Interviewer: The starting design is an antibody Fv against archaeal elongation factor 1-beta.

The target: MATAGIQFKIMPEGIDTDLETLKSEIKTKIESFESGVFNEAKEEPIAFGLKALIVTIALSEDEESDAVEKALSEIEGVSSVELIDYRRVVG

The starting design: VH: QVQLVQSGAEVKKPGASVKVSCKASGYTFINYYMHWVRQAPGQGLEWMGRIDPEDGETKYAPRLQDRVTMTRDTSTSTVYMELSSLRSEDTAVYYCARSENRYAIDYWGQGTTVTVSS VL: DVVMTQSPLSLPVTLGQPASISCKSSQSLLDDKGITYLHWFQQRPGQSPRRLIYKVSYRTFGVPDRFSGSGSGTDFTLKISRVEAEDVGVYYCMQSSPDSSTFGQGTRLEIK

Predicted starting complex, target first:
């Protein structure tokens, strides 16, 4: 099964958002997809204590990144989701 | 932030060729297919073909395969569509459009009007 | 060559009422993995097309939930549960395969 590596940039609603809880919810959501594999979530400072989460996943090419983006945007505490990298299977 | 910006309008005579460009930005160019789709005035959408920018592999609609050539320049993140032996029925808006994997077009260019008149 | 046939080609609808658009393919669109690559696009007047539905029933992120897709094999349907003024435009189904893609003829939706 061919897979794609995908990175999302996820902005929390504010500096008070519990990032460890958010990472856990993101992982659960990704793994709810049949082919979804959670790799990592890293914090990226933005401004005044606000941090984005850079989330790396794998997904079968038979599932669209759009469906994952939509699901992540519905998580409580998320203000925005942006796909920032999409890579085809690397041999 | 994904953008597909196409070259400007063209006016051509029958028998000439036209080459339309589509410059991509906001994503990794070689990881997405690029399609060309045209629309004659008052008519529907017609898929012309697609190119894989990674290796330049193309697939063309059978009706057009003898006249269409798609190429890319990875250094400028640009795809080209050339249509030769133009006829008046080739008058249309030409769109480039991106797809992530096997086929669901997700972003479209602004369109390029090509007018073929004698 | 896969031929995609839409009906109706013209669809006048009263504002707030449902609309239904049919798309039929000349051959089954089910692939060897059990996936059906049938998509729906909307083109508003003067605009480039945009994707509404992919793989029969998946609504593109940001598309209102009044749009839904269904179907299998050779018969597919796009439904709008309550037509709004902004829904005026032409709707296209498209099949996609590794070798080619084809669009239906389009269905023009108008408010009557």
């Amino acid at each position: 099964m061919a897979t794609a590596g995908i990175q999302f940039k996820i902005m929390p609603e504010g500096i008070d958002t519990d990032l460890e809880t958010l990472k856990s919810e993101i992982k659960t959501k990704i793994e709810s997809f049949e082919s979804g594999v959670f790799n990592e979530a890293k914090e990226e400072p933005i401004a005044f204590g606000l941090k984005a989460l850079i989330v790396t996943i794998a997904l079968s090419e038979d599932e669209e990144s759009d469906a994952v983006e939509k699901a992540l945007s519905e998580i409580e505490g998320v203000s925005s989701v942006e796909l920032i990298d999409y890579r085809r299977v690397v041999g | 932030q994904v953008q597909l910006v196409q070259s400007g309008a063209e006016v051509k005579k029958p028998g000439a060729s036209v080459k339309v460009s589509c410059k991509a930005s906001g994503y990794t160019f070689i990881n997405y297919y690029m399609h060309w789709v045209r629309q004659a005035p008052g008519q529907g959408l017609e898929w012309m073909g697609r190119i894989d920018p990674e290796d330049g592999e193309t697939k063309y609609a059978p009706r057009l395969q003898d006249r269409v050539t798609m190429t890319r320049d990875t250094s400028t993140s640009t795809v080209y569509m050339e249509l030769s032996s133009l006829r008046s029925e080739d008058t249309a808006v030409y769109y480039c459009a991106r797809s992530e994997n096997r086929y669901a077009i997700d972003y479209w260019g602004q369109g390029t009007t090509v007018t073929v008149s004698s | 060559d896969v031929v995609m046939t839409q009906s109706p080609l013209s669809l006048p609808v009263t504002l707030g009422q449902p609309a239904s658009i049919s798309c039929k393919s000349s051959q089954s669109l089910l692939d060897d993995k059990g996936i059906t690559y049938l998509h729906w696009f909307q083109q508003r007047p003067g605009q480039s097309p945009r994707r509404l539905i992919y793989k029969v029933s998946y609504r593109t992120f940001g598309v209102p939930d009044r749009f839904s897709g269904s179907g299998s094999g050779t018969d597919f349907t796009l439904k709008i549960s309550r037509v709004e003024a902004e829904d005026v435009g032409v709707y296209y189904c498209m099949q996609s395969s590794p070798d080619s893609s084809t669009f239906g003829q389009g269905t023009r939706l108008e408010i009557k």

How does it sit?

Designer: All structures and outcomes here are computed, not measured, with each edit judged by how a model rates the predicted interface. Numbering runs sequentially along each chain, and binder residues are labelled heavy or light.

The heavy chain meets a target strand, with heavy Y32 against target Y86 and heavy D52 and E54 forming salt bridges to target R88. The light chain covers an acidic target loop, around D62 and E64, and the following helix, from D66 to S73. CDR-H3 reaches both loop and strand.

Interviewer: What happens in the first trial, heavy I30Y with heavy D52N?

Designer: The pair ranks lower than the start, which remains our reference, the best design so far. Heavy position 30, in CDR-H1, only grazes target R88 with either side chain. In CDR-H2, neutral asparagine gives up the salt bridge from heavy D52 to that arginine. The lost charge is the likelier cause, though neither edit is tested alone.

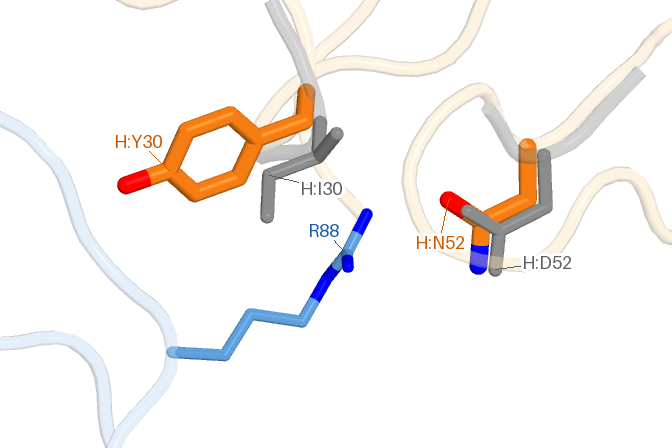
Heavy D52N and I30Y beside target R88, with old side chains gray, new ones orange and target residues blue. Here and below, any dashes link polar atoms that lie close in one sampled model; only those that persist from model to model count as bonds in the text.

Interviewer: And heavy N101V?

Designer: It is predicted to diminish binding sharply. The CDR-H3 asparagine rests against target E61, while the valine variant cannot be placed reliably. A branched, nonpolar side chain may suit this acidic loop poorly, or may alter the shape of CDR-H3.

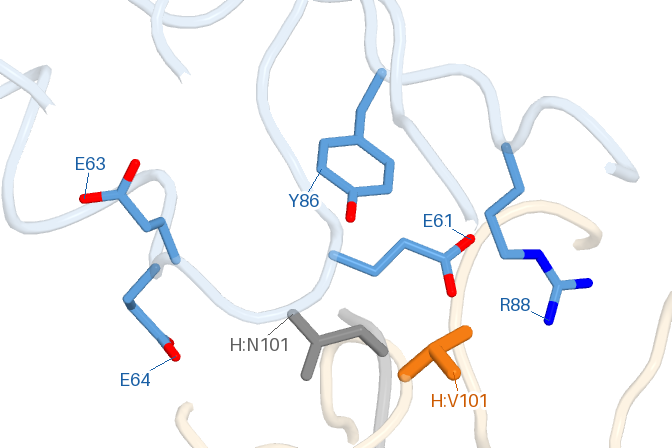
Heavy N101V with target E61, E63, E64, Y86 and R88.

Interviewer: What about light F61I?

Designer: Predicted affinity is lower. This CDR-L2 phenylalanine lies along the target helix, over E69, K70 and S73. Isoleucine keeps the backbone hydrogen bond to target D66 and touches D66, E69 and K70, but misses S73. It probably covers the helix less well than a broad ring does.

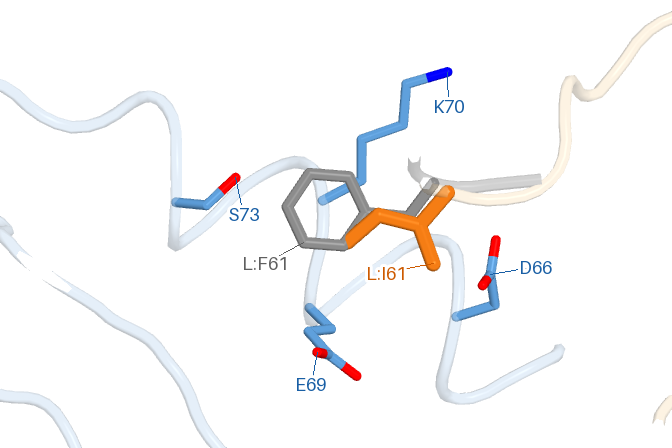
Light F61I with target D66, E69, K70 and S73.

Interviewer: And light F61S, at the same position?

Designer: That ranks far lower, and the model settles on no trustworthy arrangement. Serine has little surface to lay against the helix, so presumably most of the ring's packing is lost.

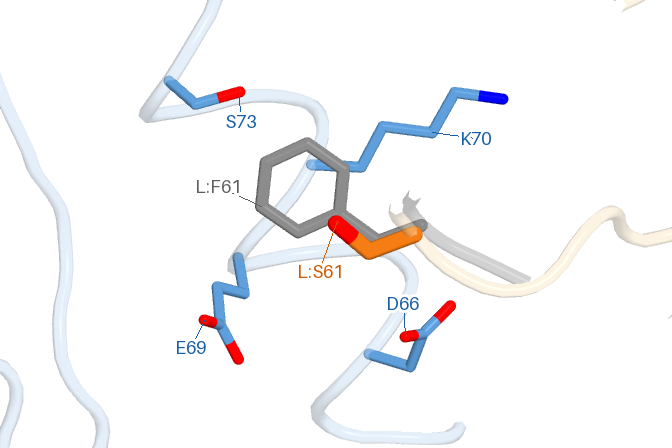
Light F61S laid onto the reference pose, with target D66, E69, K70 and S73.

Interviewer: How does heavy E100R fare?

Designer: The calculation strongly disfavors it. Heavy E100, in CDR-H3, hydrogen-bonds to both the backbone and side chain of target S65 and leans on Y86. It also sits near the negative target E64, so reversing its charge could look attractive. Yet arginine leaves the pose uncertain, suggesting that those bonds matter more than the repulsion.

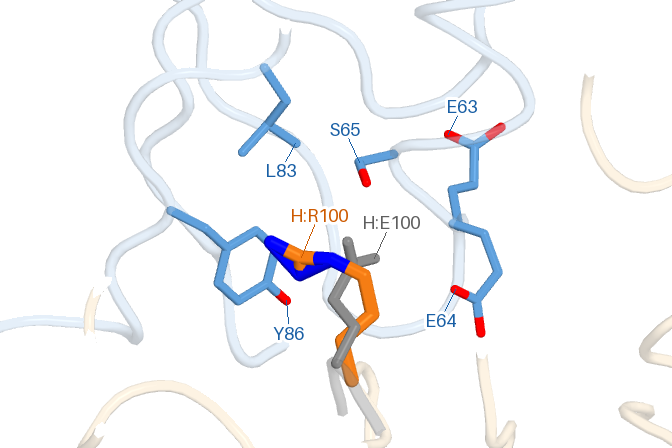
Heavy E100R laid onto the reference pose, near target E64, S65 and Y86.

Interviewer: What does heavy E100F do?

Designer: It is far inferior by the score, again without a dependable pose. A ring could in principle stack on target Y86, but it cannot accept the hydrogen bonds that glutamate takes from target S65.

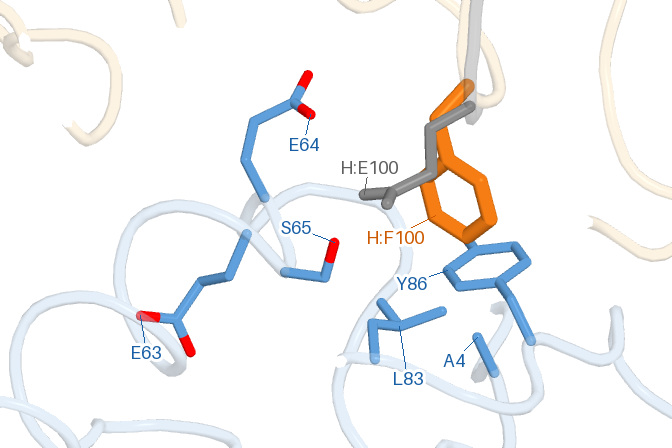
Heavy E100F laid onto the reference pose, near target S65, L83 and Y86.

Interviewer: And heavy E100P?

Designer: Predicted affinity is much lower, and the placement is unresolved. Proline removes the carboxylate and constrains the backbone. Since such different replacements all fare badly, the common cause is probably the loss of glutamate's hold on target S65.

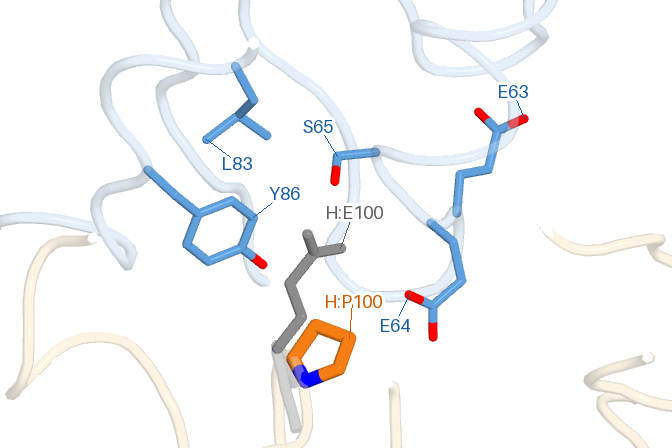
Heavy E100P laid onto the reference pose, near target E64, S65 and Y86.

Interviewer: What comes of light I35H?

Designer: It ranks higher and becomes the reference. This CDR-L1 position lies against target D62 before and after, so the contacts alone don't explain the gain. A polar imidazole may be a better neighbor for a carboxylate than a hydrocarbon is.

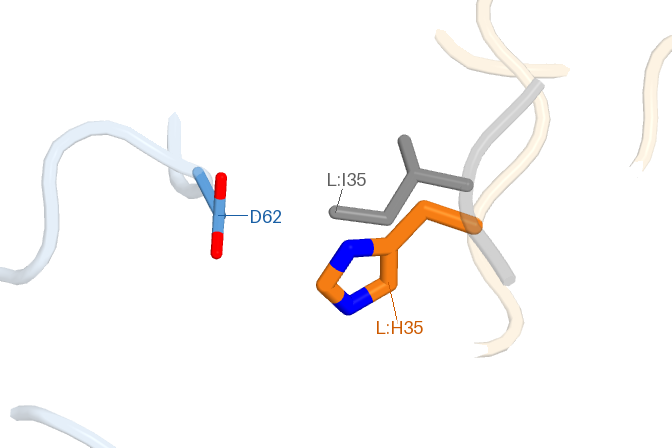
Light I35H beside target D62.

Interviewer: How about heavy N31S together with light R59Q?

Designer: The pair is predicted to boost binding, and both edits carry forward. In CDR-H1, heavy N31 touches target Y86 and hydrogen-bonds to its backbone. The smaller serine sits against target Y86 and R87 and bonds with R88 instead, including its backbone.

In CDR-L2, light R59 makes a backbone hydrogen bond to target K70 but also puts a positive charge beside that lysine. Glutamine is neutral and only brushes target D66 and K70. A closer fit to the strand, less repulsion, or both could be responsible.

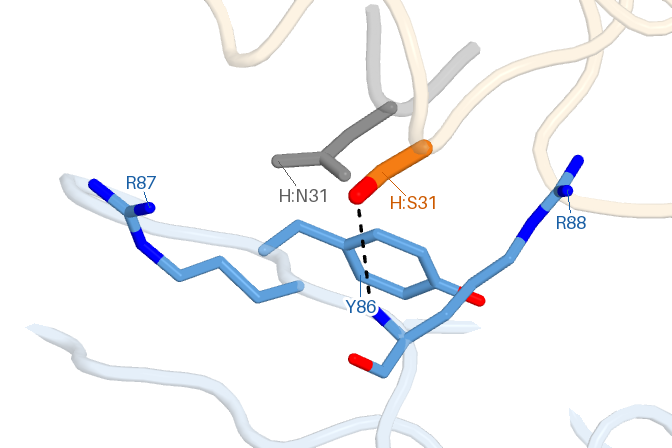
Heavy N31S with target Y86, R87 and R88.

Interviewer: What happens with light F61Q?

Designer: It is disfavored by the calculation. Glutamine keeps the backbone bond to target D66 and adds a hydrogen bond to E69, but no longer covers K70 or S73. Elsewhere, light H35 gains a bond to target E34. Taken with isoleucine and serine, this suggests that broad coverage of the helix is worth more than extra polar contacts.

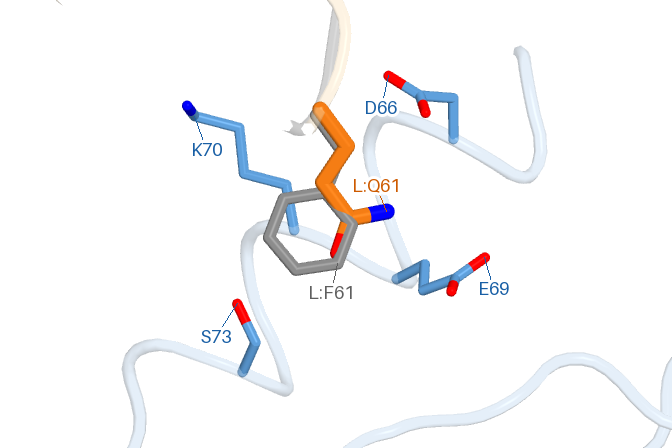
Light F61Q with target D66, E69, K70 and S73.

Interviewer: And heavy Y32S with light Y54N?

Designer: Together they rank far lower, with no reliable pose to inspect. In the reference, heavy Y32 in CDR-H1 meets target Y86. Light Y54, a framework residue, lies across target E64 and D66 and hydrogen-bonds to D66 and the backbone of A67. Both rings give way to small polar groups, and either loss could matter.

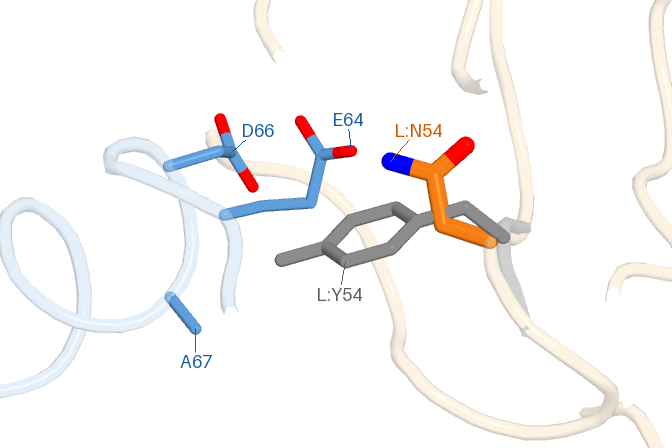
Light Y54N laid onto the reference pose, with target E64, D66 and A67.

Interviewer: What about light Y54R on its own?

Designer: Predicted affinity is far lower. Arginine forms a salt bridge with target E64 but gives up the contacts with D66 and A67, and heavy D106 now sits near the like-charged target E64. Even on this acidic patch, an opposite charge apparently cannot replace tyrosine's shape and hydrogen bonds.

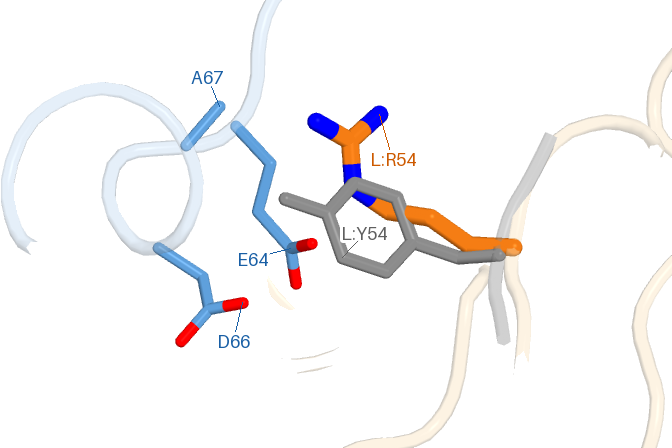
Light Y54R with target E64, D66 and A67.

Interviewer: How does heavy A104T do?

Designer: It is superior by the score and joins the reference. The CDR-H3 alanine hardly reaches target E64, whereas threonine presses against it and supplies a hydrogen bond. The surroundings shift too: light K55 replaces light R51 as the salt-bridge partner of target E64, and heavy E100 no longer crowds that charge. The hydroxyl may hold the target glutamate in a more favorable position.

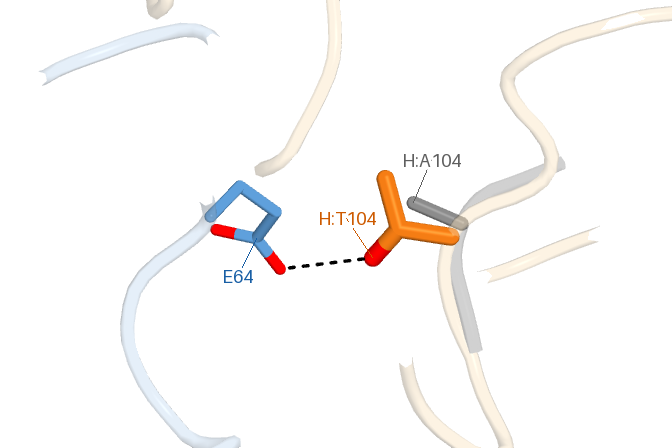
Heavy A104T beside target E64.

Interviewer: What does heavy E100P do in this reference?

Designer: It is predicted to diminish binding greatly. Proline stays against target Y86 and makes a backbone hydrogen bond to it, but the bonds to target S65 disappear. So do the salt bridge from light K55 to target E64 and the contact of light Y58 with target A67. That supports reading heavy E100 as an anchor.

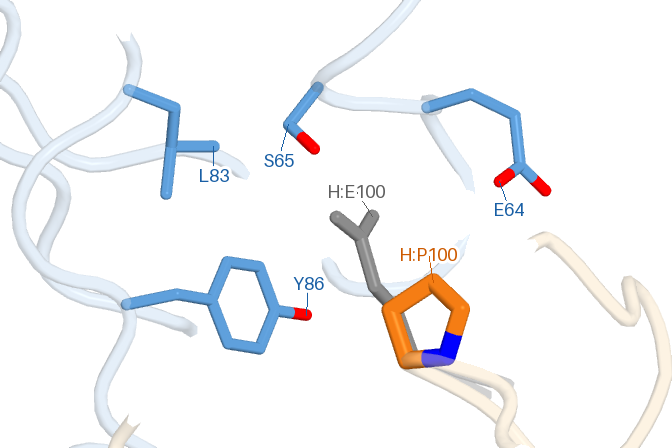
Heavy E100P with target E64, S65, L83 and Y86.

Interviewer: And heavy Y33F?

Designer: It ranks about level, so the reference keeps tyrosine. That CDR-H1 residue now only skims target R88, and phenylalanine makes fuller contact without a clear benefit. The hydroxyl seems to matter little.

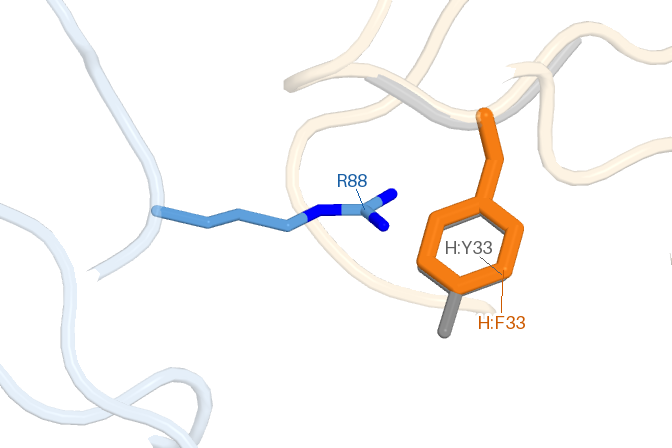
Heavy Y33F beside target R88.

Interviewer: Which design ranks highest overall?

Designer: The one carrying heavy N31S and A104T with light I35H and R59Q. It ranks far higher than the start, and its interface is predicted with confidence.

Its sequence: VH: QVQLVQSGAEVKKPGASVKVSCKASGYTFISYYMHWVRQAPGQGLEWMGRIDPEDGETKYAPRLQDRVTMTRDTSTSTVYMELSSLRSEDTAVYYCARSENRYTIDYWGQGTTVTVSS VL: DVVMTQSPLSLPVTLGQPASISCKSSQSLLDDKGHTYLHWFQQRPGQSPRRLIYKVSYQTFGVPDRFSGSGSGTDFTLKISRVEAEDVGVYYCMQSSPDSSTFGQGTRLEIK

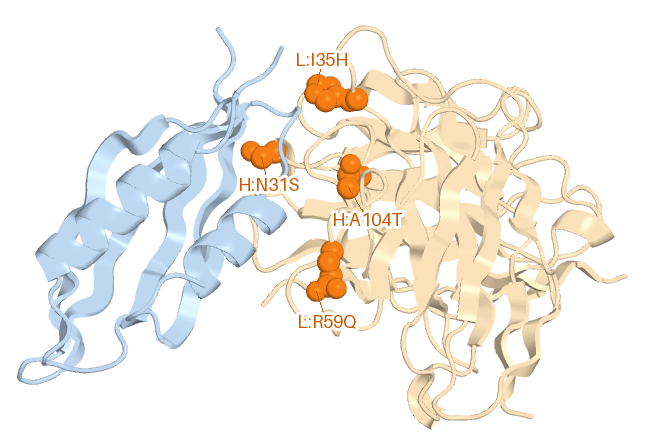
The whole final complex, with the target pale blue, the binder pale orange and side chains that differ from the start as orange spheres.

Interviewer: So what does this target want from a binder?

Designer: Along the target helix, the predictions favor aromatic rings: phenylalanine at light 61 spanning target E69, K70 and S73, and tyrosine at light 54 bonding to target D66 and A67. They also favor glutamate at heavy 100, holding target S65.

At the acidic loop they favor polar partners, with asparagine at heavy 101 and threonine at heavy 104 bonding to target E64, and histidine at light 35 beside target D62. Light K33 and K55 supply the modelled salt bridges there.

From paired edits only, they lean toward an acid at heavy 52 facing target R88, serine at heavy 31 against the strand, and a neutral residue at light 59 near target K70. Heavy 33 tolerates either tyrosine or phenylalanine.

They disfavor replacing the rings at light 54 and 61, putting valine at heavy 101, and trading well-placed hydrogen bonds for arginine simply because the target surface is acidic.